Fitting a helical minibinder to a Bacillaceae thermonuclease

A tryptophan on one of the target's strands is the landmark of this binding site, which mixes oily side chains with charged ones across several strands and loops. The target is a thermonuclease family protein from Bacillaceae, or possibly one domain of it, and the binder is a helical miniprotein of 64 residues.

Target sequence: MIRDNNVRSVFVTRVIDGDTFAGNLYLLSNEIQFHDQRFRLYGVDTPEHGEAGYNEATEFLRKVIEEKVVFAHIAGKDSFGRWLVHVHTEHSERSINDNLLLRGLAVPYEG

Starting binder: NNKEVKRFVRQSIKNLSIKKAPELIEEIKSIFKYILSPKEYKEFVKFLSEAMKKHIKKVLKEEQ

This is the structural model for those sequences.
């Protein structure tokens, strides 16, 4: 089946931590923005504030996506209202989710 | 139905023009079609339709 990939553009306004960020979701071929949306990188878990590795994961994500437009494949929405996403930048075939794992900045997570 | 999904729907239609309503409805449906179960999706589409009807009534009333 060829289907809508459920990929939407997001302008990242703020990285919260290594697997969580805030941004503006674009709809209708970028004609409409829904501000102040929360996103969680699906399938990965990065250290929480105060745990070893927190700064490294957070700074990596910030460097790569903060204040940039990224492409989010929407996989769900959690009970906290966050979009569950796989994120790609314009020129990368590998998702940021996978890069976090490959760099040892995250561990696999069911969610 | 998830309260956070309902909040997103209300937020997405808040400033929507009547001209763009059909396109936005279809895009919102497409987002949720593949992340909700068939039963959840049916309930979601019903909620979305009701929310959009209320919004359209509100906009038409204000334009008078």
């Amino acid at each position: 089946m060829i289907r809508d990939n459920n990929v939407r553009s997001v302008f990242v306004t703020r990285v919260i931590d290594g697997d969580t960020f805030a941004g503006n979701l674009y709809l209708l071929s970028n004609e409409i923005q829904f501000h102040d949306q929360r996103f969680r990188l699906y399938g990965v878990d990065t250290p929480e504030h105060g745990e070893a590795g927190y700064n490294e994961a957070t700074e990596f994500l910030r460097k790569v996506i903060e204040e940039k437009v990224v492409f989010a494949h929407i996989a769900g929405k959690d009970s906290f209202g966050r979009w569950l996403v796989h994120v790609h930048t314009e020129h990368s075939e590998r998702s940021i989710n996978d890069n976090l794992l490959l760099r040892g900045l995250a561990v696999p997570y069911e969610g | 139905n998830n309260k956070e999904v309902k909040r997103f729907v209300r937020q997405s239609i808040k400033n929507l023009s009547i001209k763009k309503a059909p396109e936005l409805i279809e895009e919102i449906k497409s987002i949720f079609k593949y992340i909700l179960s068939p039963k959840e999706y049916k309930e979601f589409v019903k909620f979305l339709s009701e929310a959009m009807k209320k919004h359209i009534k509100k906009v038409l009333k204000e334009e008078q």

The structures are predictions, and every change in binding comes from a computational model scoring them rather than from measurement.

At the start, the binder's F8, on helix 1, rests against target L25, F34 and the tryptophan, W83. Helix 2 runs from target L28 and E31 past R8 to the strand bearing I74 through K77. Each trial makes one or two substitutions in the template, meaning the best design so far.

Trial 1. Y34V and I35A shrink neighboring side chains on helix 2. The binder's Y34 has no lasting contact with the target, while its I35 lies against target I74, A75 and G76. Predicted affinity increases greatly, and this becomes the template. The binder shifts: V34 takes over target I74 and A75, and A35 meets target K77. On helix 1, F8 trades target L25 and W83 for L27, while E4 leaves target G81 and joins V5 against target F34. Smaller side chains probably let the helix settle differently against the strand, though neither substitution can be credited alone.

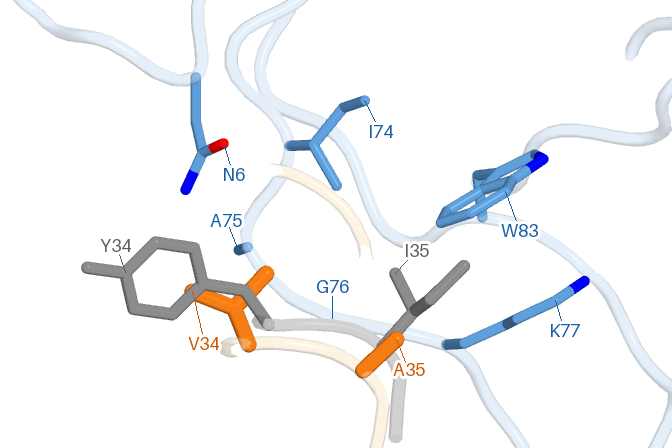
Y34V and I35A near target I74, A75, G76, K77 and W83, with the old binder laid onto the new pose, old side chains in gray, new ones in orange and target residues in blue. Only one of the repeated predictions is pictured each time, with dashes for its possible hydrogen bonds; the text goes by what most predictions agree on, which may be fewer bonds.

Trial 2. E4V and E27N remove a negative charge from each of the first two helices. The binder's E4 touches target F34 and hydrogen bonds to Q37; its E27 touches target L27 and hydrogen bonds to the backbone of L28. The variant is far inferior by the score. No reliable binding arrangement emerges. Valine cannot make a side-chain hydrogen bond and asparagine has less reach than glutamate, so either could be responsible.

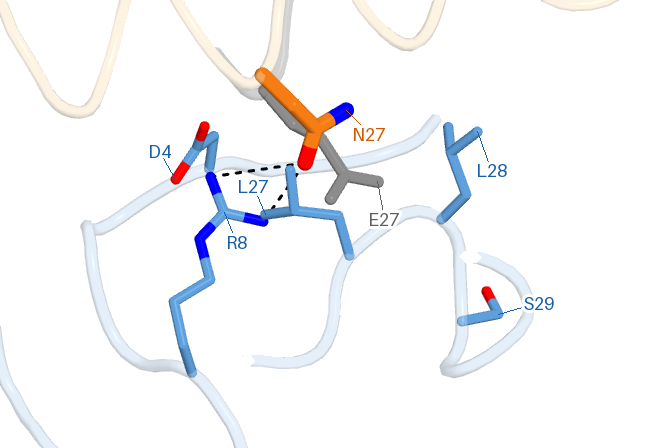
E27N beside target R8, L27, L28 and S29.

Trial 3. E4H changes only the helix 1 glutamate that contacts target F34 and Q37. The predicted effect is strongly negative, and again the binder cannot be placed with confidence. Histidine can form hydrogen bonds, but its ring may be a poor stand-in for a flexible acidic side chain.

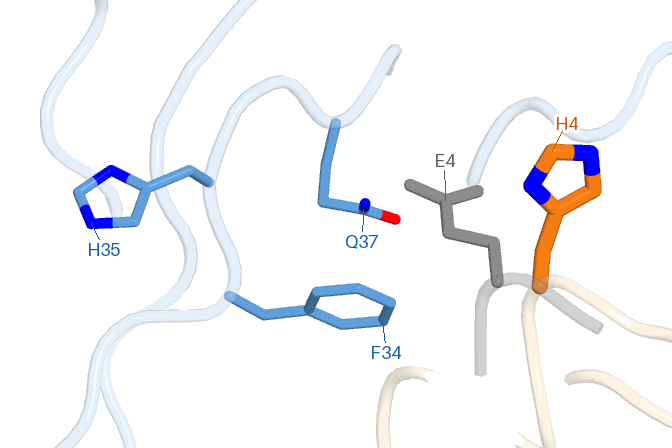
E4H near target F34, H35 and Q37, with the variant laid onto the earlier design's pose.

Trial 4. A35Y puts a large aromatic ring on helix 2, where alanine touches target K77. This is expected to be a much weaker binder. With no dependable pose to inspect, the simplest inference is that the helix sits too close to the target strand to accommodate tyrosine.

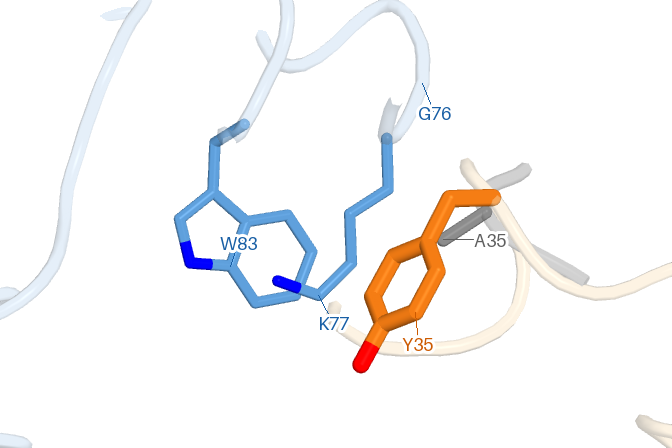
A35Y near target G76, K77 and W83, with the variant laid onto the earlier design's pose.

Trial 5. K20R and A35E alter opposite ends of the contact face of helix 2. The binder's K20 leans on target L28 and forms a salt bridge with E31, and its A35 touches target K77. Predicted affinity decreases sharply, leaving the complex without a trustworthy pose. A glutamate might in principle pair with that target lysine, but it needs more room and water than alanine does. This trial alone cannot separate the two substitutions.

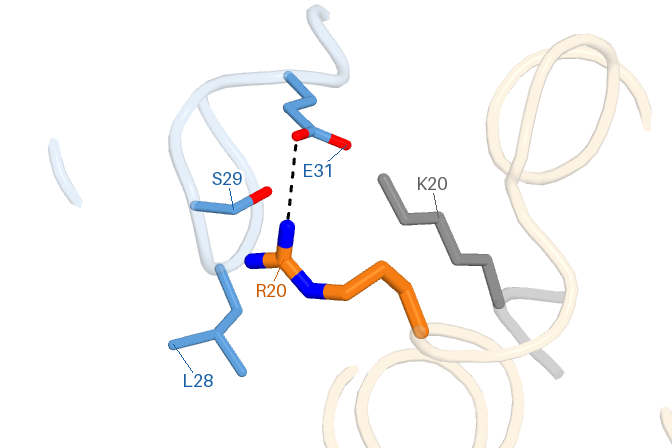
K20R beside target L28, S29 and E31.

Trial 6. S30V replaces a helix 2 serine whose contact is a backbone hydrogen bond with target N6. The result is superior by the score and becomes the template. V30 nestles against target D4 and N6. Elsewhere, the binder's L24 reaches target L28, V34 adds G76, and E27 forms a salt bridge with R8, although E27 loses target L27 and I31 loses a backbone hydrogen bond with N6. Even polar loop residues offer carbon surfaces, and a compact, branched valine may cover these better than serine.

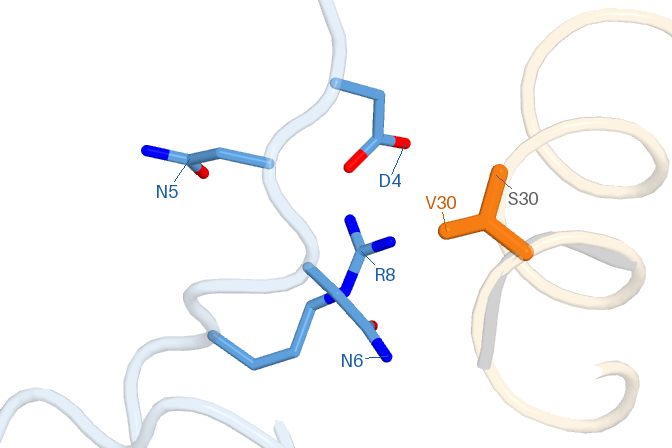
S30V beside target D4, N5, N6 and R8.

Trial 7. R7S shortens a helix 1 side chain that makes no persistent target contact. Predicted affinity is essentially unchanged, so the template keeps arginine. Serine also stays clear of the target, suggesting that this charge contributes little to the interface.

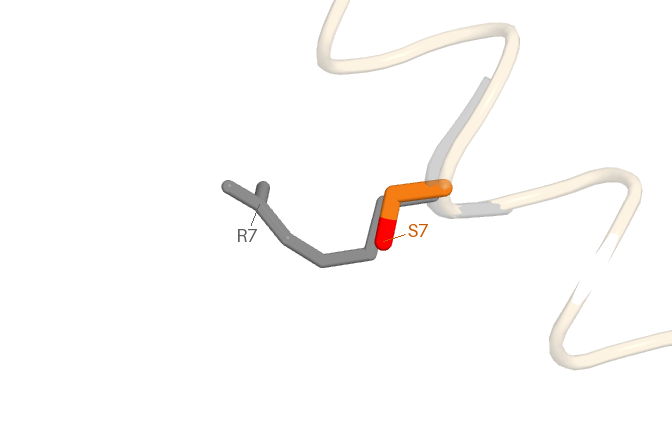
R7S, with no target residue near enough to draw.

Trial 8. E63M swaps an acid for a hydrophobic residue at the end of helix 3, where the glutamate does not engage the target. The score stays about level, and the template stands. Methionine finds no partner either, which likely explains the indifference.

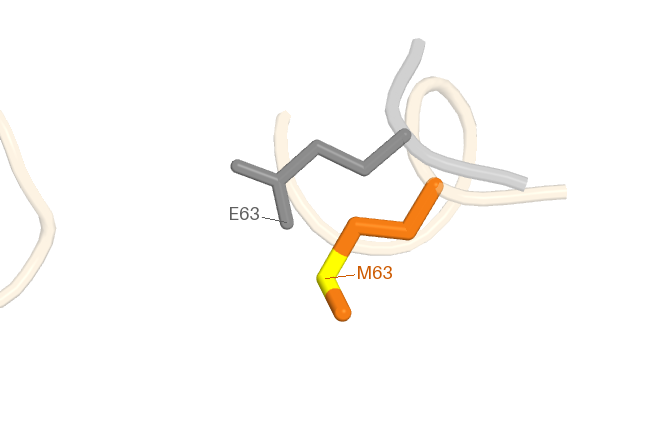
E63M, with no target residue in range to show.

Trial 9. F8W and E27F add aromatic bulk to helices 1 and 2. The binder's F8 fits against target L27, I32, Q33 and F34, while its E27 pairs with target R8 and hydrogen bonds to the L28 backbone. The predicted effect is heavily negative, and no convincing pose remains. Tryptophan may overfill the space, and phenylalanine can make neither of the glutamate's polar interactions. Either or both could matter.

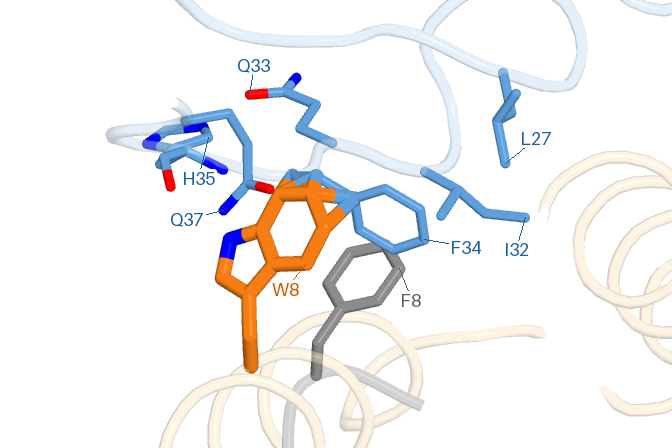
F8W among target L27, I32, Q33, F34 and Q37.

Trial 10. V30Q and V34P replace two valines on helix 2, the first touching target D4 and N6, the second target I74, A75 and G76. The variant ranks far below the template by the score. Q30 hydrogen bonds to target R8 and makes a backbone hydrogen bond with N6, while P34 retains only target A75. The binder's E27 and A35 gain contact with target R8 and G76, respectively. These additions apparently do not repay the lost valine packing, and proline may also distort the helix.

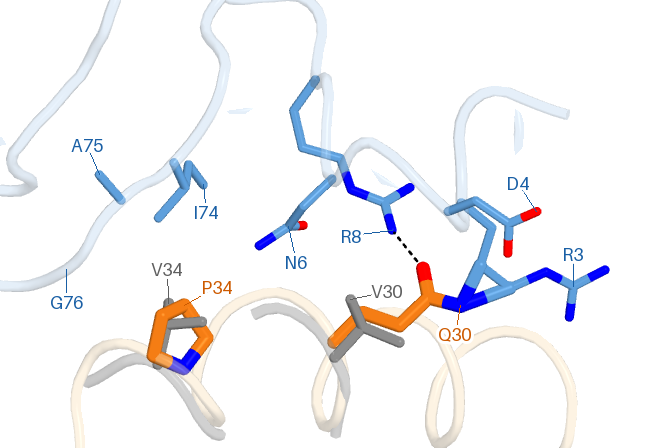
V30Q and V34P near target D4, N6, R8, I74, A75 and G76.

Trial 11. A35S adds a hydroxyl to the helix 2 alanine, which now touches target K77 and W83. Predicted affinity drops steeply. Serine keeps K77 but loses the tryptophan. Farther along, the binder's E27 loses its salt bridge with target R8, and E23 replaces L24 against target L28. Taken with the tyrosine and glutamate variants, this suggests that position 35 needs to be both small and nonpolar.

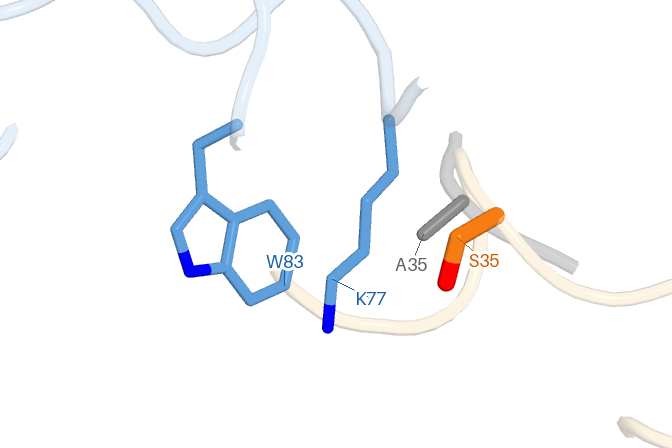
A35S beside target K77 and W83.

Trial 12. K20R is made alone, at the helix 2 lysine that touches target L28 and pairs with E31. The predicted effect is neutral, and lysine stays. Arginine preserves both interactions, as suits another long, positive side chain. That points to A35E as the likely problem in trial 5, although the template has changed since then.

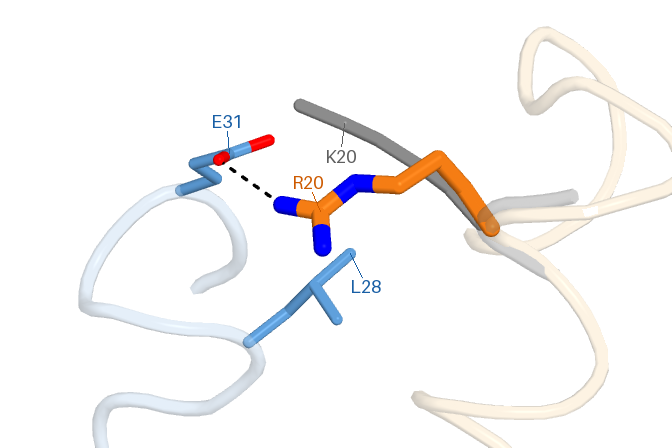
K20R next to target L28 and E31.

Trial 13. P22A replaces a proline early in helix 2 that has no regular target contact. The variant is expected to be a stronger binder and becomes the template. Alanine does not touch the target either, but the binder's K20 now packs against its salt-bridge partner, target E31. The contacts explain little here; alanine may subtly adjust the start of the helix.

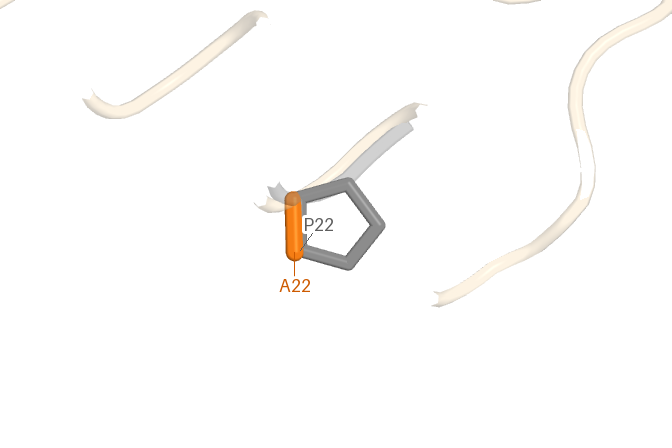
P22A, with no target residue close enough to appear.

Trial 14. V30K brings a positive charge to the helix 2 position resting on target D4 and N6. Predicted affinity decreases. K30 does touch target D4 and form a salt bridge with it, along with a backbone hydrogen bond to N6. The binder's E27 gains packing with target R8 and L27, but S12 loses target I32 and K20 loses its packing on E31. An exposed charge pair competes with water and may be worth less than valine's snug fit.

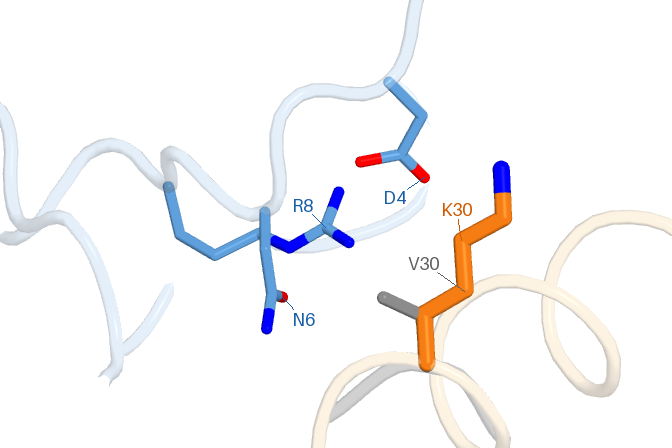
V30K beside target D4, N6 and R8.

Trial 15. F8L and S12P both alter helix 1, where F8 contacts target L27, I32, Q33 and F34, and S12 touches target I32. The pair is inferior by the score. L8 holds only target F34, from which the binder's E4 and V5 come away. P12 keeps target I32, and the binder's L16, I28 and I31 pick up target I32, F34 and L27, respectively. Leucine probably underfills the space, but proline within the helix could also be at fault.

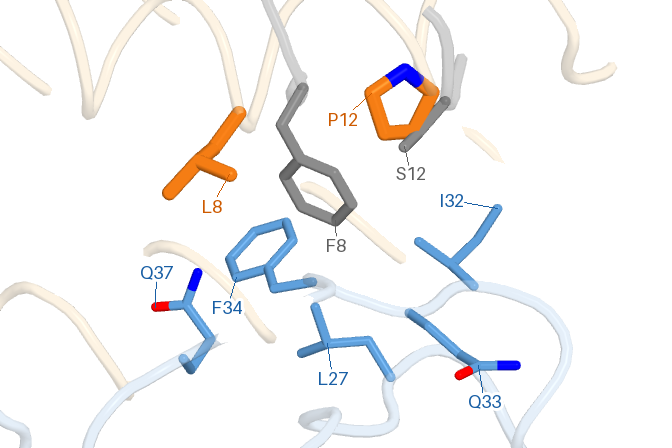
F8L and S12P near target L27, I32, Q33 and F34.

Trial 16. L24F enlarges a helix 2 side chain that touches target L27. The expected binding strength hardly moves, so the template keeps leucine. Phenylalanine reaches target I32 as well as L27, suggesting room for a ring but little reward for it.

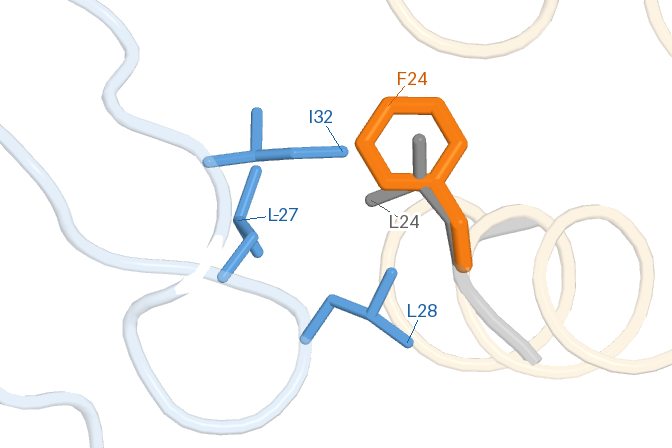
L24F beside target L27, L28 and I32.

The best design is the template from trial 13, carrying P22A, S30V, Y34V and I35A. It is far superior to the start by the score, with a confidently predicted interface.

Final binder: NNKEVKRFVRQSIKNLSIKKAAELIEEIKVIFKVALSPKEYKEFVKFLSEAMKKHIKKVLKEEQ

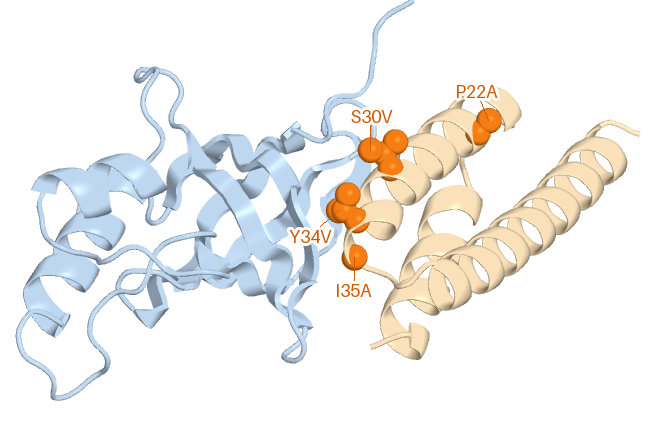
The final complex, with the target in pale blue, the binder in pale orange and side chains that differ from the start as orange spheres.

For this target, the predictions favor compact, nonpolar side chains along the later turns of helix 2: valine at binder position 30 against target D4 and N6, valine at 34 against target I74 through G76, and alanine at 35 against target K77 and W83. The binder's I31 and F32, never varied, also cover the tryptophan. Earlier in that helix, the predictions accept lysine or arginine at 20 to pair with target E31, accept leucine or phenylalanine at 24 against target L27, and prefer alanine to proline at 22.

On helix 1, they favor keeping E4 beside target F34, and F8 against target L27, I32, Q33 and F34. The binder's E27, which hydrogen bonds to the target L28 backbone, also looks worth keeping, though it and F8 were only changed in pairs. The main things to avoid are bulk or polarity at binder position 35, long polar side chains at 30 and, more tentatively, new prolines in the helices that meet the target.